The binder covers a patch of the Legionella Vir protein made of short helical stretches and the loop residues between them, where aromatic side chains sit among charged groups and several glutamines. The binder is an antibody Fv, and numbering runs sequentially along each chain shown. Every structure and outcome here comes from prediction, and none has been measured.

Target: MYQETMSSSSSDIRKAERRIDLLFSKFAAFYGHVWRSQFKDEVFLKFAKKEWQEALSEFADSVLTKAILNCRDFYELPPTLPQLMQCCRQIKKQTTFHVVKEGYVPANKELVESCLQRCKEFLGR

Starting design: VH: EVQLVESGGGLVQPGGSLRLSCAASGFSVSDYLIHWVRQAPGKGLEWVAVINVKRGSTAYADSVKGRFTISADTSKNTAYLQMNSLRAEDTAVYYCARAMKTPYGVLAYWGQGTLVTVSS VL: DIQMTQSPSSLSASVGDRVTITCRASQDIYNRLAWYQQKPGKAPKLLIYSASTLASGVPSRFSGSGSGTDFTLTISSLQPEDFATYYCQQTYMLPLTFGQGTKVEIK

Predicted starting complex, target first:
Amino acid sequence: MYQETMSSSSSDIRKAERRIDLLFSKFAAFYGHVWRSQFKDEVFLKFAKKEWQEALSEFADSVLTKAILNCRDFYELPPTLPQLMQCCRQIKKQTTFHVVKEGYVPANKELVESCLQRCKEFLGR
Amino acid sequence: EVQLVESGGGLVQPGGSLRLSCAASGFSVSDYLIHWVRQAPGKGLEWVAVINVKRGSTAYADSVKGRFTISADTSKNTAYLQMNSLRAEDTAVYYCARAMKTPYGVLAYWGQGTLVTVSS
Amino acid sequence: DIQMTQSPSSLSASVGDRVTITCRASQDIYNRLAWYQQKPGKAPKLLIYSASTLASGVPSRFSGSGSGTDFTLTISSLQPEDFATYYCQQTYMLPLTFGQGTKVEIK
């Protein structure tokens, strides 16, 4: 006798574990010794990953990815878990194209051209 | 010698737009985080925006998100602040500042500021 | 966001006085605290970063101390050119936030 509800739950757990493993690997690459020295004990590392997985579970992958990149680009030291959660909450507040209660923001031609120039600069690498 | 020179401030009606420039010399804008900080008349300092030019990353204060855009042109060694949908509370002297490489967030060099007045 | 609270809002002092200004963060910011001096009509000038490190060219009468949430700027012997407004700023995370300022006036 089996219960149907467990199969989608198992897939979600594995996906959440993989994104936390990626996060830890990225921070190890970004911050080097400052990050790695916090997790030298394998048992503690495993425990820490579970705590971070649970705490960050409420955030979409796109939100977490942006938060991780903001850490790389603006923070000299790795965030604590509460700080990363705060970064994620701030990014959720940063809306997509659908956020605006003030109404549609018309495309600014100068802004659009600036964005396109940055895209060309990036791709031309 | 490190220098930052703001320009483009002026009088503008509510709902209008204005573009500020921050011309840098003595360093490349690609090598340092560039910030905008504003100060309303008789008030304290408020952080507005930051750009990492090398990575193309930006961040904004909640009070300006969706209305202001920070950018840079490396060929002119200049950062910009495009301000749209301006409000009376945006009236301030706007400073650009260069951060230290380390520690982050320390604003070691400031321009002279440019005044933006948003009034009917 | 990290709120920065300065005390006092203003003070009057004489040349030669020892002046102490405090700054409190709403959460632990370790040593990620900078102090700025601003004179009327001028841009802020960095005095101290990392709570206690004196910026280049800043006179040794300025010193900073503290860590965590409580920080202090001290001017050991106030000089005429030190009458200004002083701001603390946390450098720990975005958005960068400043204290409301402390105006130091001549008595």

In the starting model, heavy-chain L33, V50, S57, A59 and Y104 and light-chain L94 gather around target F74. Heavy-chain N52, R55 and S57 meet target D73, while heavy-chain T102 and Y104 hydrogen-bond to target E76. The light chain also reaches target Y75, L77, Q83, Q86 and Q90. Each round is compared with the reference, the best design so far, which is initially this one.

## Round 1: light-chain L94I

Light-chain L94I is predicted to be neutral. The CDR-L3 leucine rests against target F74 and makes a backbone hydrogen bond to target Y75. Isoleucine keeps both and adds packing on Y75, but the pose shifts and light-chain M93 loses contact with target Q86. The site seems to accept either aliphatic shape, and the reference stays.

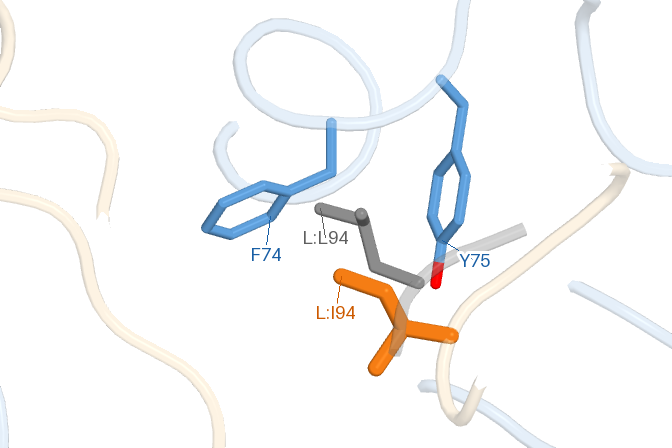
Light-chain L94I beside target F74 and Y75, with the old side chain gray, the new one orange and target residues blue. Dashes in these pictures mark polar contacts in a single prediction; the discussion ignores those that don't recur across predictions.

## Round 2: heavy-chain R55K

With heavy-chain R55K, the design ranks worse. This CDR-H2 arginine lies against target R72 and D73, despite sharing a positive charge with R72. The lysine variant cannot be placed confidently, so its contacts are unknown. Charge alone is apparently insufficient, perhaps because arginine's flat guanidinium group offers packing and hydrogen-bonding options that lysine lacks.

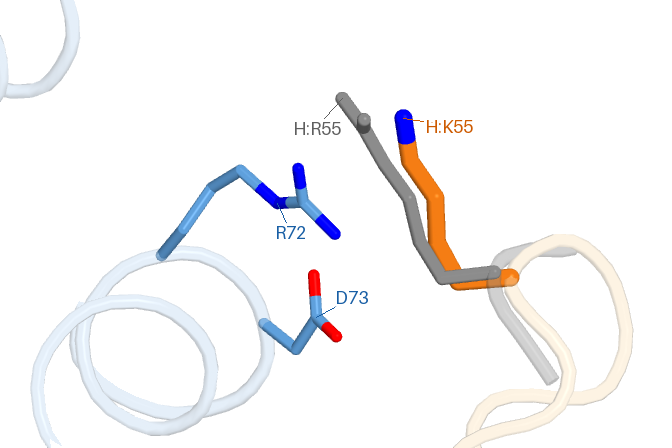
Heavy-chain R55K with target R72 and D73.

## Round 3: heavy-chain V53I + T102V

Heavy-chain V53I + T102V is predicted to weaken binding. V53, in CDR-H2, has no consistent contact with the target, whereas T102, in CDR-H3, hydrogen-bonds to target E76. Valine resembles threonine in shape but has no hydroxyl to make that bond. This is a plausible cost, though the variant yields no reliable pose and the two substitutions cannot be separated.

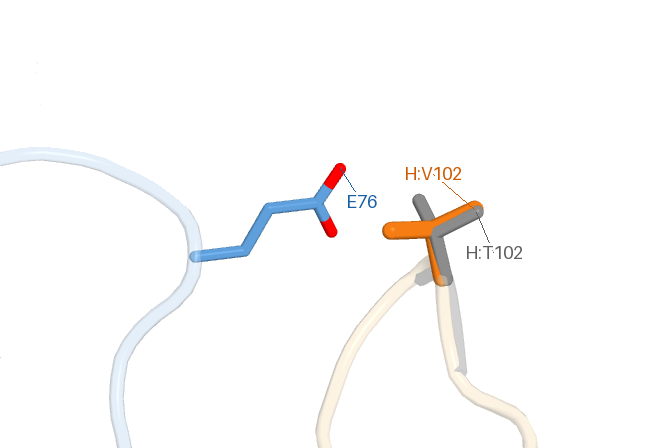
Heavy-chain T102V near target E76, with the variant laid onto the earlier design's pose.

## Round 4: heavy-chain V53E + G56S

The pair heavy-chain V53E + G56S ranks worse. Neither original residue touches the target steadily, and the variant's placement is uncertain, so contacts do not explain the result. An added charge or the loss of glycine's backbone freedom could disturb CDR-H2, whose neighbouring residues hold target D73.

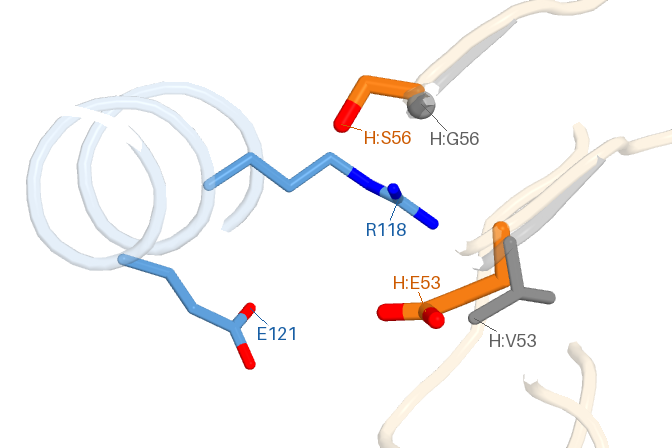
Heavy-chain V53E + G56S with target R118 and E121, the variant laid onto the earlier design's pose.

## Round 5: heavy-chain I51L + light-chain R32P

Heavy-chain I51L + light-chain R32P is predicted to be deleterious. Heavy-chain I51, in CDR-H2, makes no lasting target contact, while light-chain R32, in CDR-L1, leans on target L77. No trustworthy pose emerges for the variant. Proline would remove arginine's reach and constrain the backbone, but a contribution from I51L cannot be excluded.

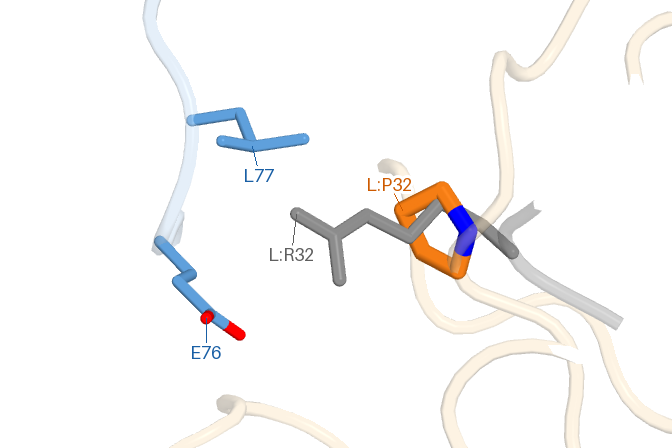
Light-chain R32P with target E76 and L77.

## Round 6: heavy-chain S57A

Heavy-chain S57A ranks below the reference. The CDR-H2 serine hydrogen-bonds to target D73 and fits against both D73 and F74. Alanine removes just the hydroxyl, yet the complex is no longer modelled with confidence. The simplest inference is that this small polar group matters as a partner for the aspartate.

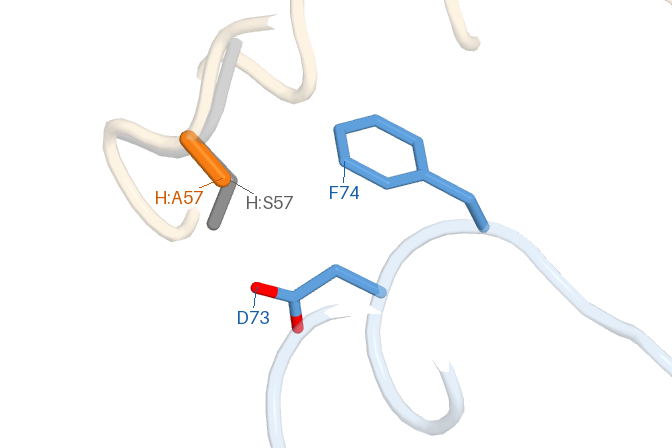
Heavy-chain S57A beside target D73 and F74, with the variant laid onto the earlier design's pose.

## Round 7: heavy-chain I51R

Heavy-chain I51R leaves the ranking about the same. Neither isoleucine nor arginine engages the target steadily from this position. The pose shifts and heavy-chain R55 gains a salt bridge with target D73, so an attractive new contact need not bring a better ranking. The starting design remains the reference.

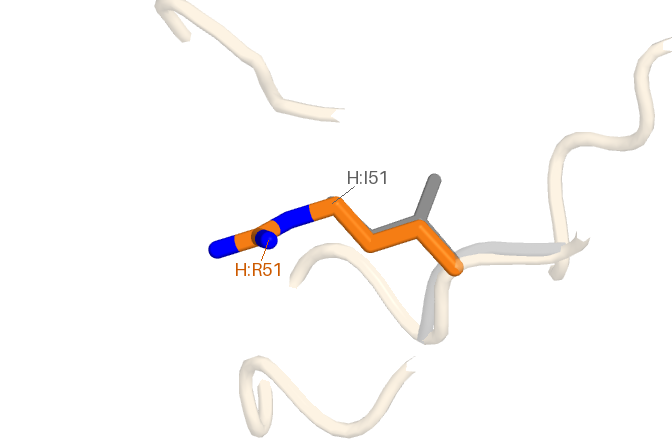
Heavy-chain I51R, with the old binder laid onto the new pose and no target residue close enough to draw.

## Round 8: heavy-chain R55L

Heavy-chain R55L is predicted to weaken binding greatly. Leucine removes the like-charge pairing with target R72, but it is also shorter than arginine and offers nothing polar to target D73. The variant has no dependable pose. Together with round 2, this suggests that arginine's reach and head group outweigh any repulsion: lysine costs something, and a hydrophobic replacement costs much more.

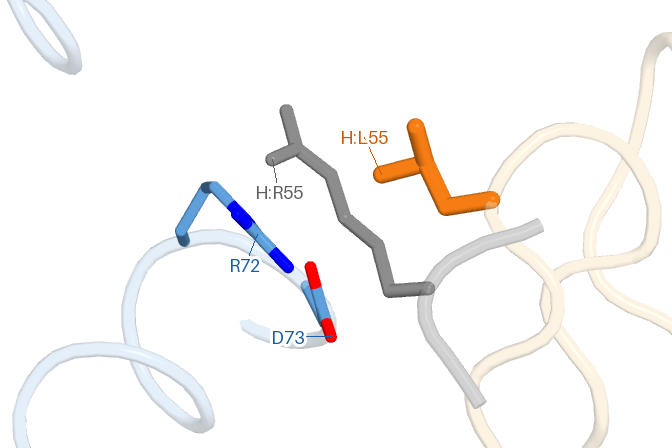
Heavy-chain R55L with target R72 and D73.

## Round 9: heavy-chain P103A

The design carrying heavy-chain P103A ranks better and becomes the reference. Proline and alanine both only graze target E76 from CDR-H3, so the differences lie elsewhere. As the pose shifts, light-chain Y30 comes to rest on target T80, and light-chain Y92 gains a hydrogen bond to T80 and a backbone hydrogen bond to target Q83. Removing the proline ring may let the loop relax and the light chain settle closer.

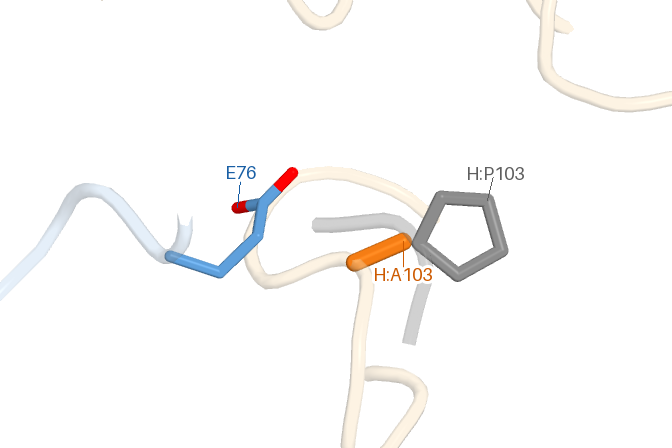
Heavy-chain P103A next to target E76.

## Round 10: heavy-chain G105N

Heavy-chain G105N is predicted to strengthen binding and joins P103A in the reference. The CDR-H3 glycine only brushes target E76, whereas asparagine hydrogen-bonds to the backbone of target F74. Its short amide suits a backbone partner and adds a polar hold on a residue already surrounded by packing. That bond may account for the gain, which comes even though the shifted pose loses the bond from light-chain Y92 to target T80 and the packing of light-chain M93 on target Y75.

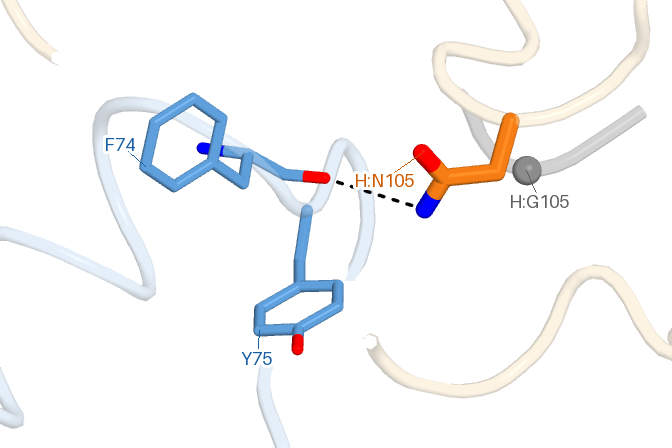
Heavy-chain G105N with target F74 and Y75.

## Round 11: light-chain Y92N + P95L

Light-chain Y92N + P95L is predicted to be beneficial, and both CDR-L3 substitutions are carried forward. In the outgoing reference, Y92 only packs against target Q83. Asparagine instead makes a hydrogen bond to it, a natural pairing of two amides. At light-chain position 95, leucine skims target Q90 just as proline does, though it may free the loop's backbone. The pose moves too, and neither substitution can be credited alone.

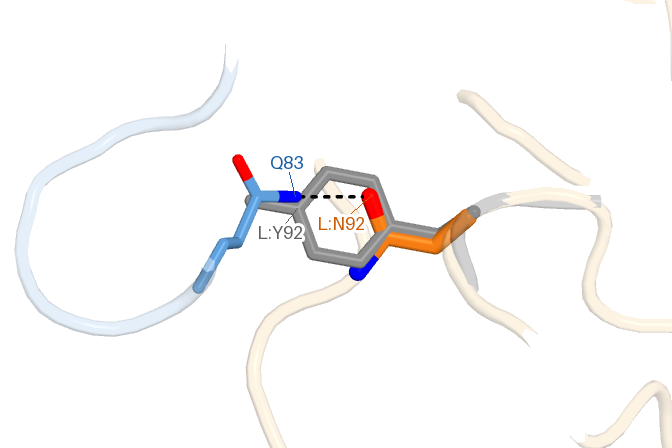
Light-chain Y92N near target Q83, with the old binder laid onto the new pose.

## Round 12: light-chain T91D

For light-chain T91D, the predicted effect is neutral. The CDR-L3 threonine has no regular target contact, and aspartate puts a negative charge near target E76. In the shifted pose, light-chain R32 forms a salt bridge with that same glutamate. Repulsion and attraction may roughly cancel, and the reference keeps T91.

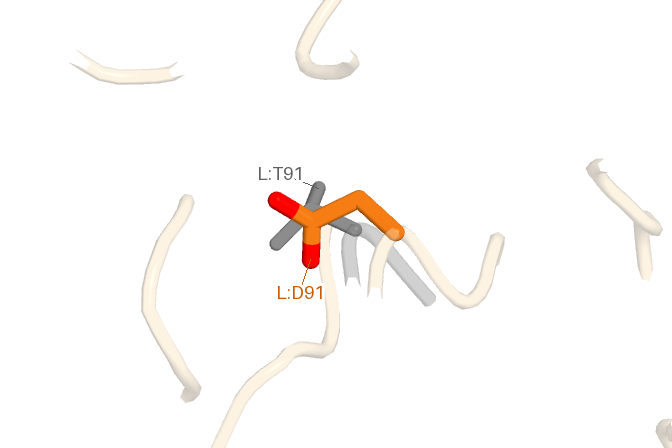
Light-chain T91D, with no target residue close enough to draw.

## Round 13: heavy-chain L107F

Heavy-chain L107F ranks level with the reference and is not kept. Neither side chain makes sustained contact with the target from this part of CDR-H3. The salt bridge between heavy-chain R55 and target D73, which the reference has by now acquired, disappears. As in round 7, the ranking seems insensitive to that bridge, so arginine's value probably goes beyond it.

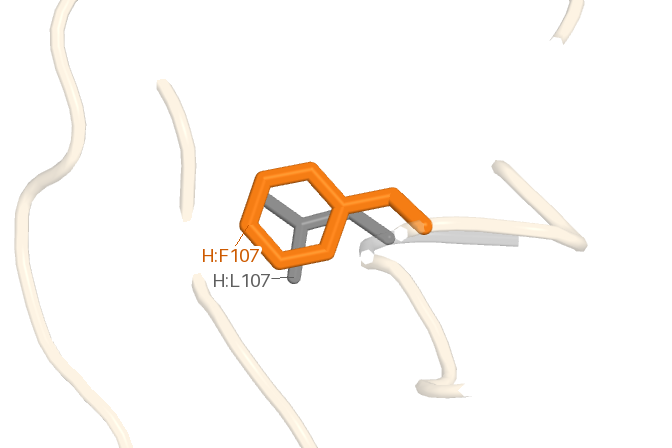
Heavy-chain L107F, with no target residue near enough to be shown.

## Round 14: heavy-chain A59V

Heavy-chain A59V makes little predicted difference. Alanine and valine both touch target F74 from CDR-H2, and in the variant heavy-chain N52 also packs against the ring. There appears to be room for a slightly larger hydrophobic group but no reward for it, so alanine stays.

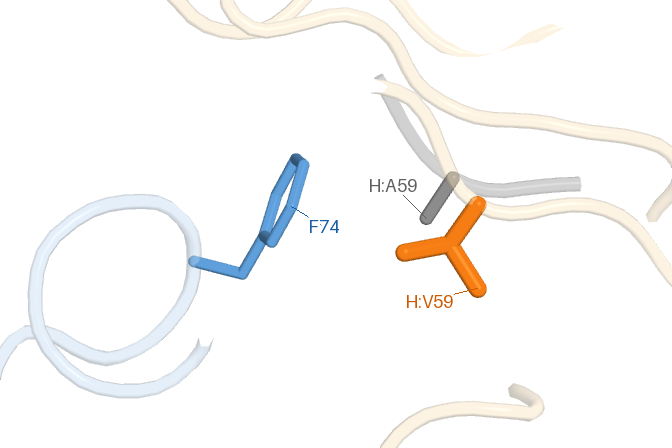
Heavy-chain A59V against target F74.

## Round 15: light-chain L94R

Light-chain L94R ranks far worse. In the reference, leucine packs against target F74 and Y75 and makes backbone hydrogen bonds to target Y75 and Q90. Arginine still touches both rings, but the pose shifts, both bonds vanish, and heavy-chain N52 stops packing on target D73. A long, charged side chain probably fits poorly in a site where leucine and, earlier, isoleucine both serve.

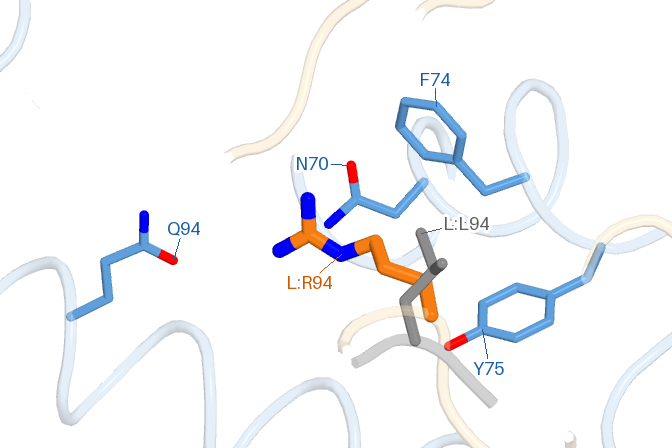
Light-chain L94R among target N70, F74, Y75 and Q94.

## Round 16: light-chain Y30H + L94R

Light-chain Y30H + L94R is predicted to be strongly deleterious. In CDR-L1, histidine hardly reaches target T80, on which tyrosine rests. Light-chain R94 again contacts target F74 and Y75, this time keeping the backbone bond to Y75 but still losing the one to target Q90.

In the altered pose, heavy-chain D62 gains a salt bridge with target K93, while heavy-chain N52 loses its packing on target D73 and light-chain Q27 its hydrogen bond to target Q86. Since L94R alone produces a large drop, it may explain this one, and the effect of Y30H remains unclear.

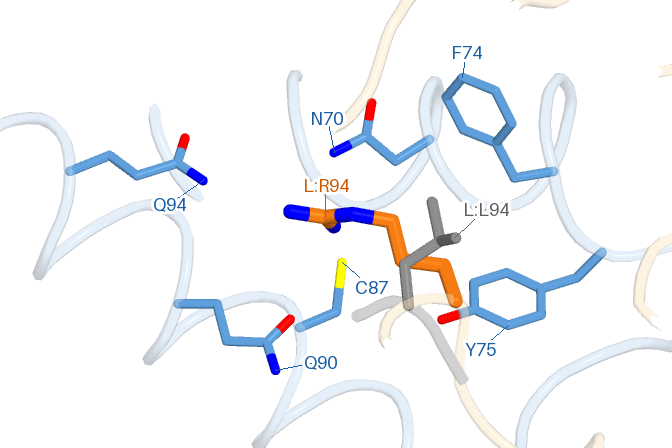
Light-chain L94R with target N70, F74, Y75, C87, Q90 and Q94.

## What the target wants

The best design is the reference from round 11, carrying heavy-chain P103A + G105N and light-chain Y92N + P95L. It ranks far better than the start, and its interface is predicted with confidence.

Final design: VH: EVQLVESGGGLVQPGGSLRLSCAASGFSVSDYLIHWVRQAPGKGLEWVAVINVKRGSTAYADSVKGRFTISADTSKNTAYLQMNSLRAEDTAVYYCARAMKTAYNVLAYWGQGTLVTVSS VL: DIQMTQSPSSLSASVGDRVTITCRASQDIYNRLAWYQQKPGKAPKLLIYSASTLASGVPSRFSGSGSGTDFTLTISSLQPEDFATYYCQQTNMLLLTFGQGTKVEIK

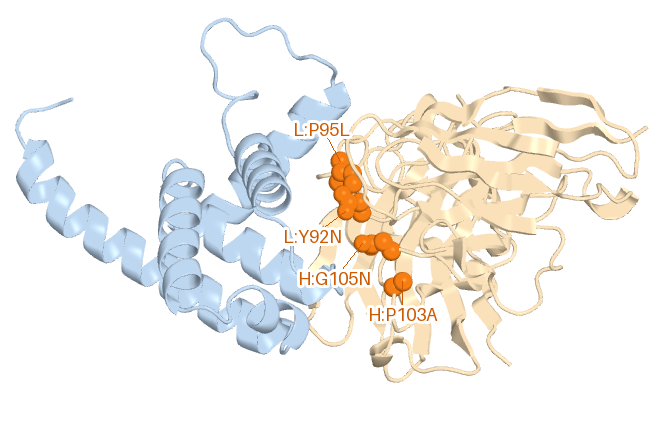
The final complex, with the target pale blue, the binder pale orange and the side chains that differ from the start as orange spheres.

The predictions favor a largely hydrophobic enclosure for target F74, supplied by heavy-chain L33, V50, A59 and Y104 and light-chain L94. Heavy-chain position 59 accepts alanine or valine, and light-chain position 94 suits an aliphatic side chain whose backbone can bond to target Y75 and Q90.

Around this centre, they favor well-placed polar groups: arginine at heavy-chain 55 and serine at heavy-chain 57, alongside N52, for target D73, and asparagine at heavy-chain 105 for the backbone of target F74. Alanine is preferred to proline at heavy-chain 103. Light-chain N92, which bonds to target Q83, is supported only together with L95. Light-chain Q27, Y30 and M93 extend the modelled interface over target T80, Q83, Q86 and C87.

The predictions argue against arginine at light-chain 94, lysine or especially leucine at heavy-chain 55, and removing the hydroxyl at heavy-chain 57. They also give little reason to pursue extra bulk or isolated salt bridges, which here accompany no gain in ranking on their own.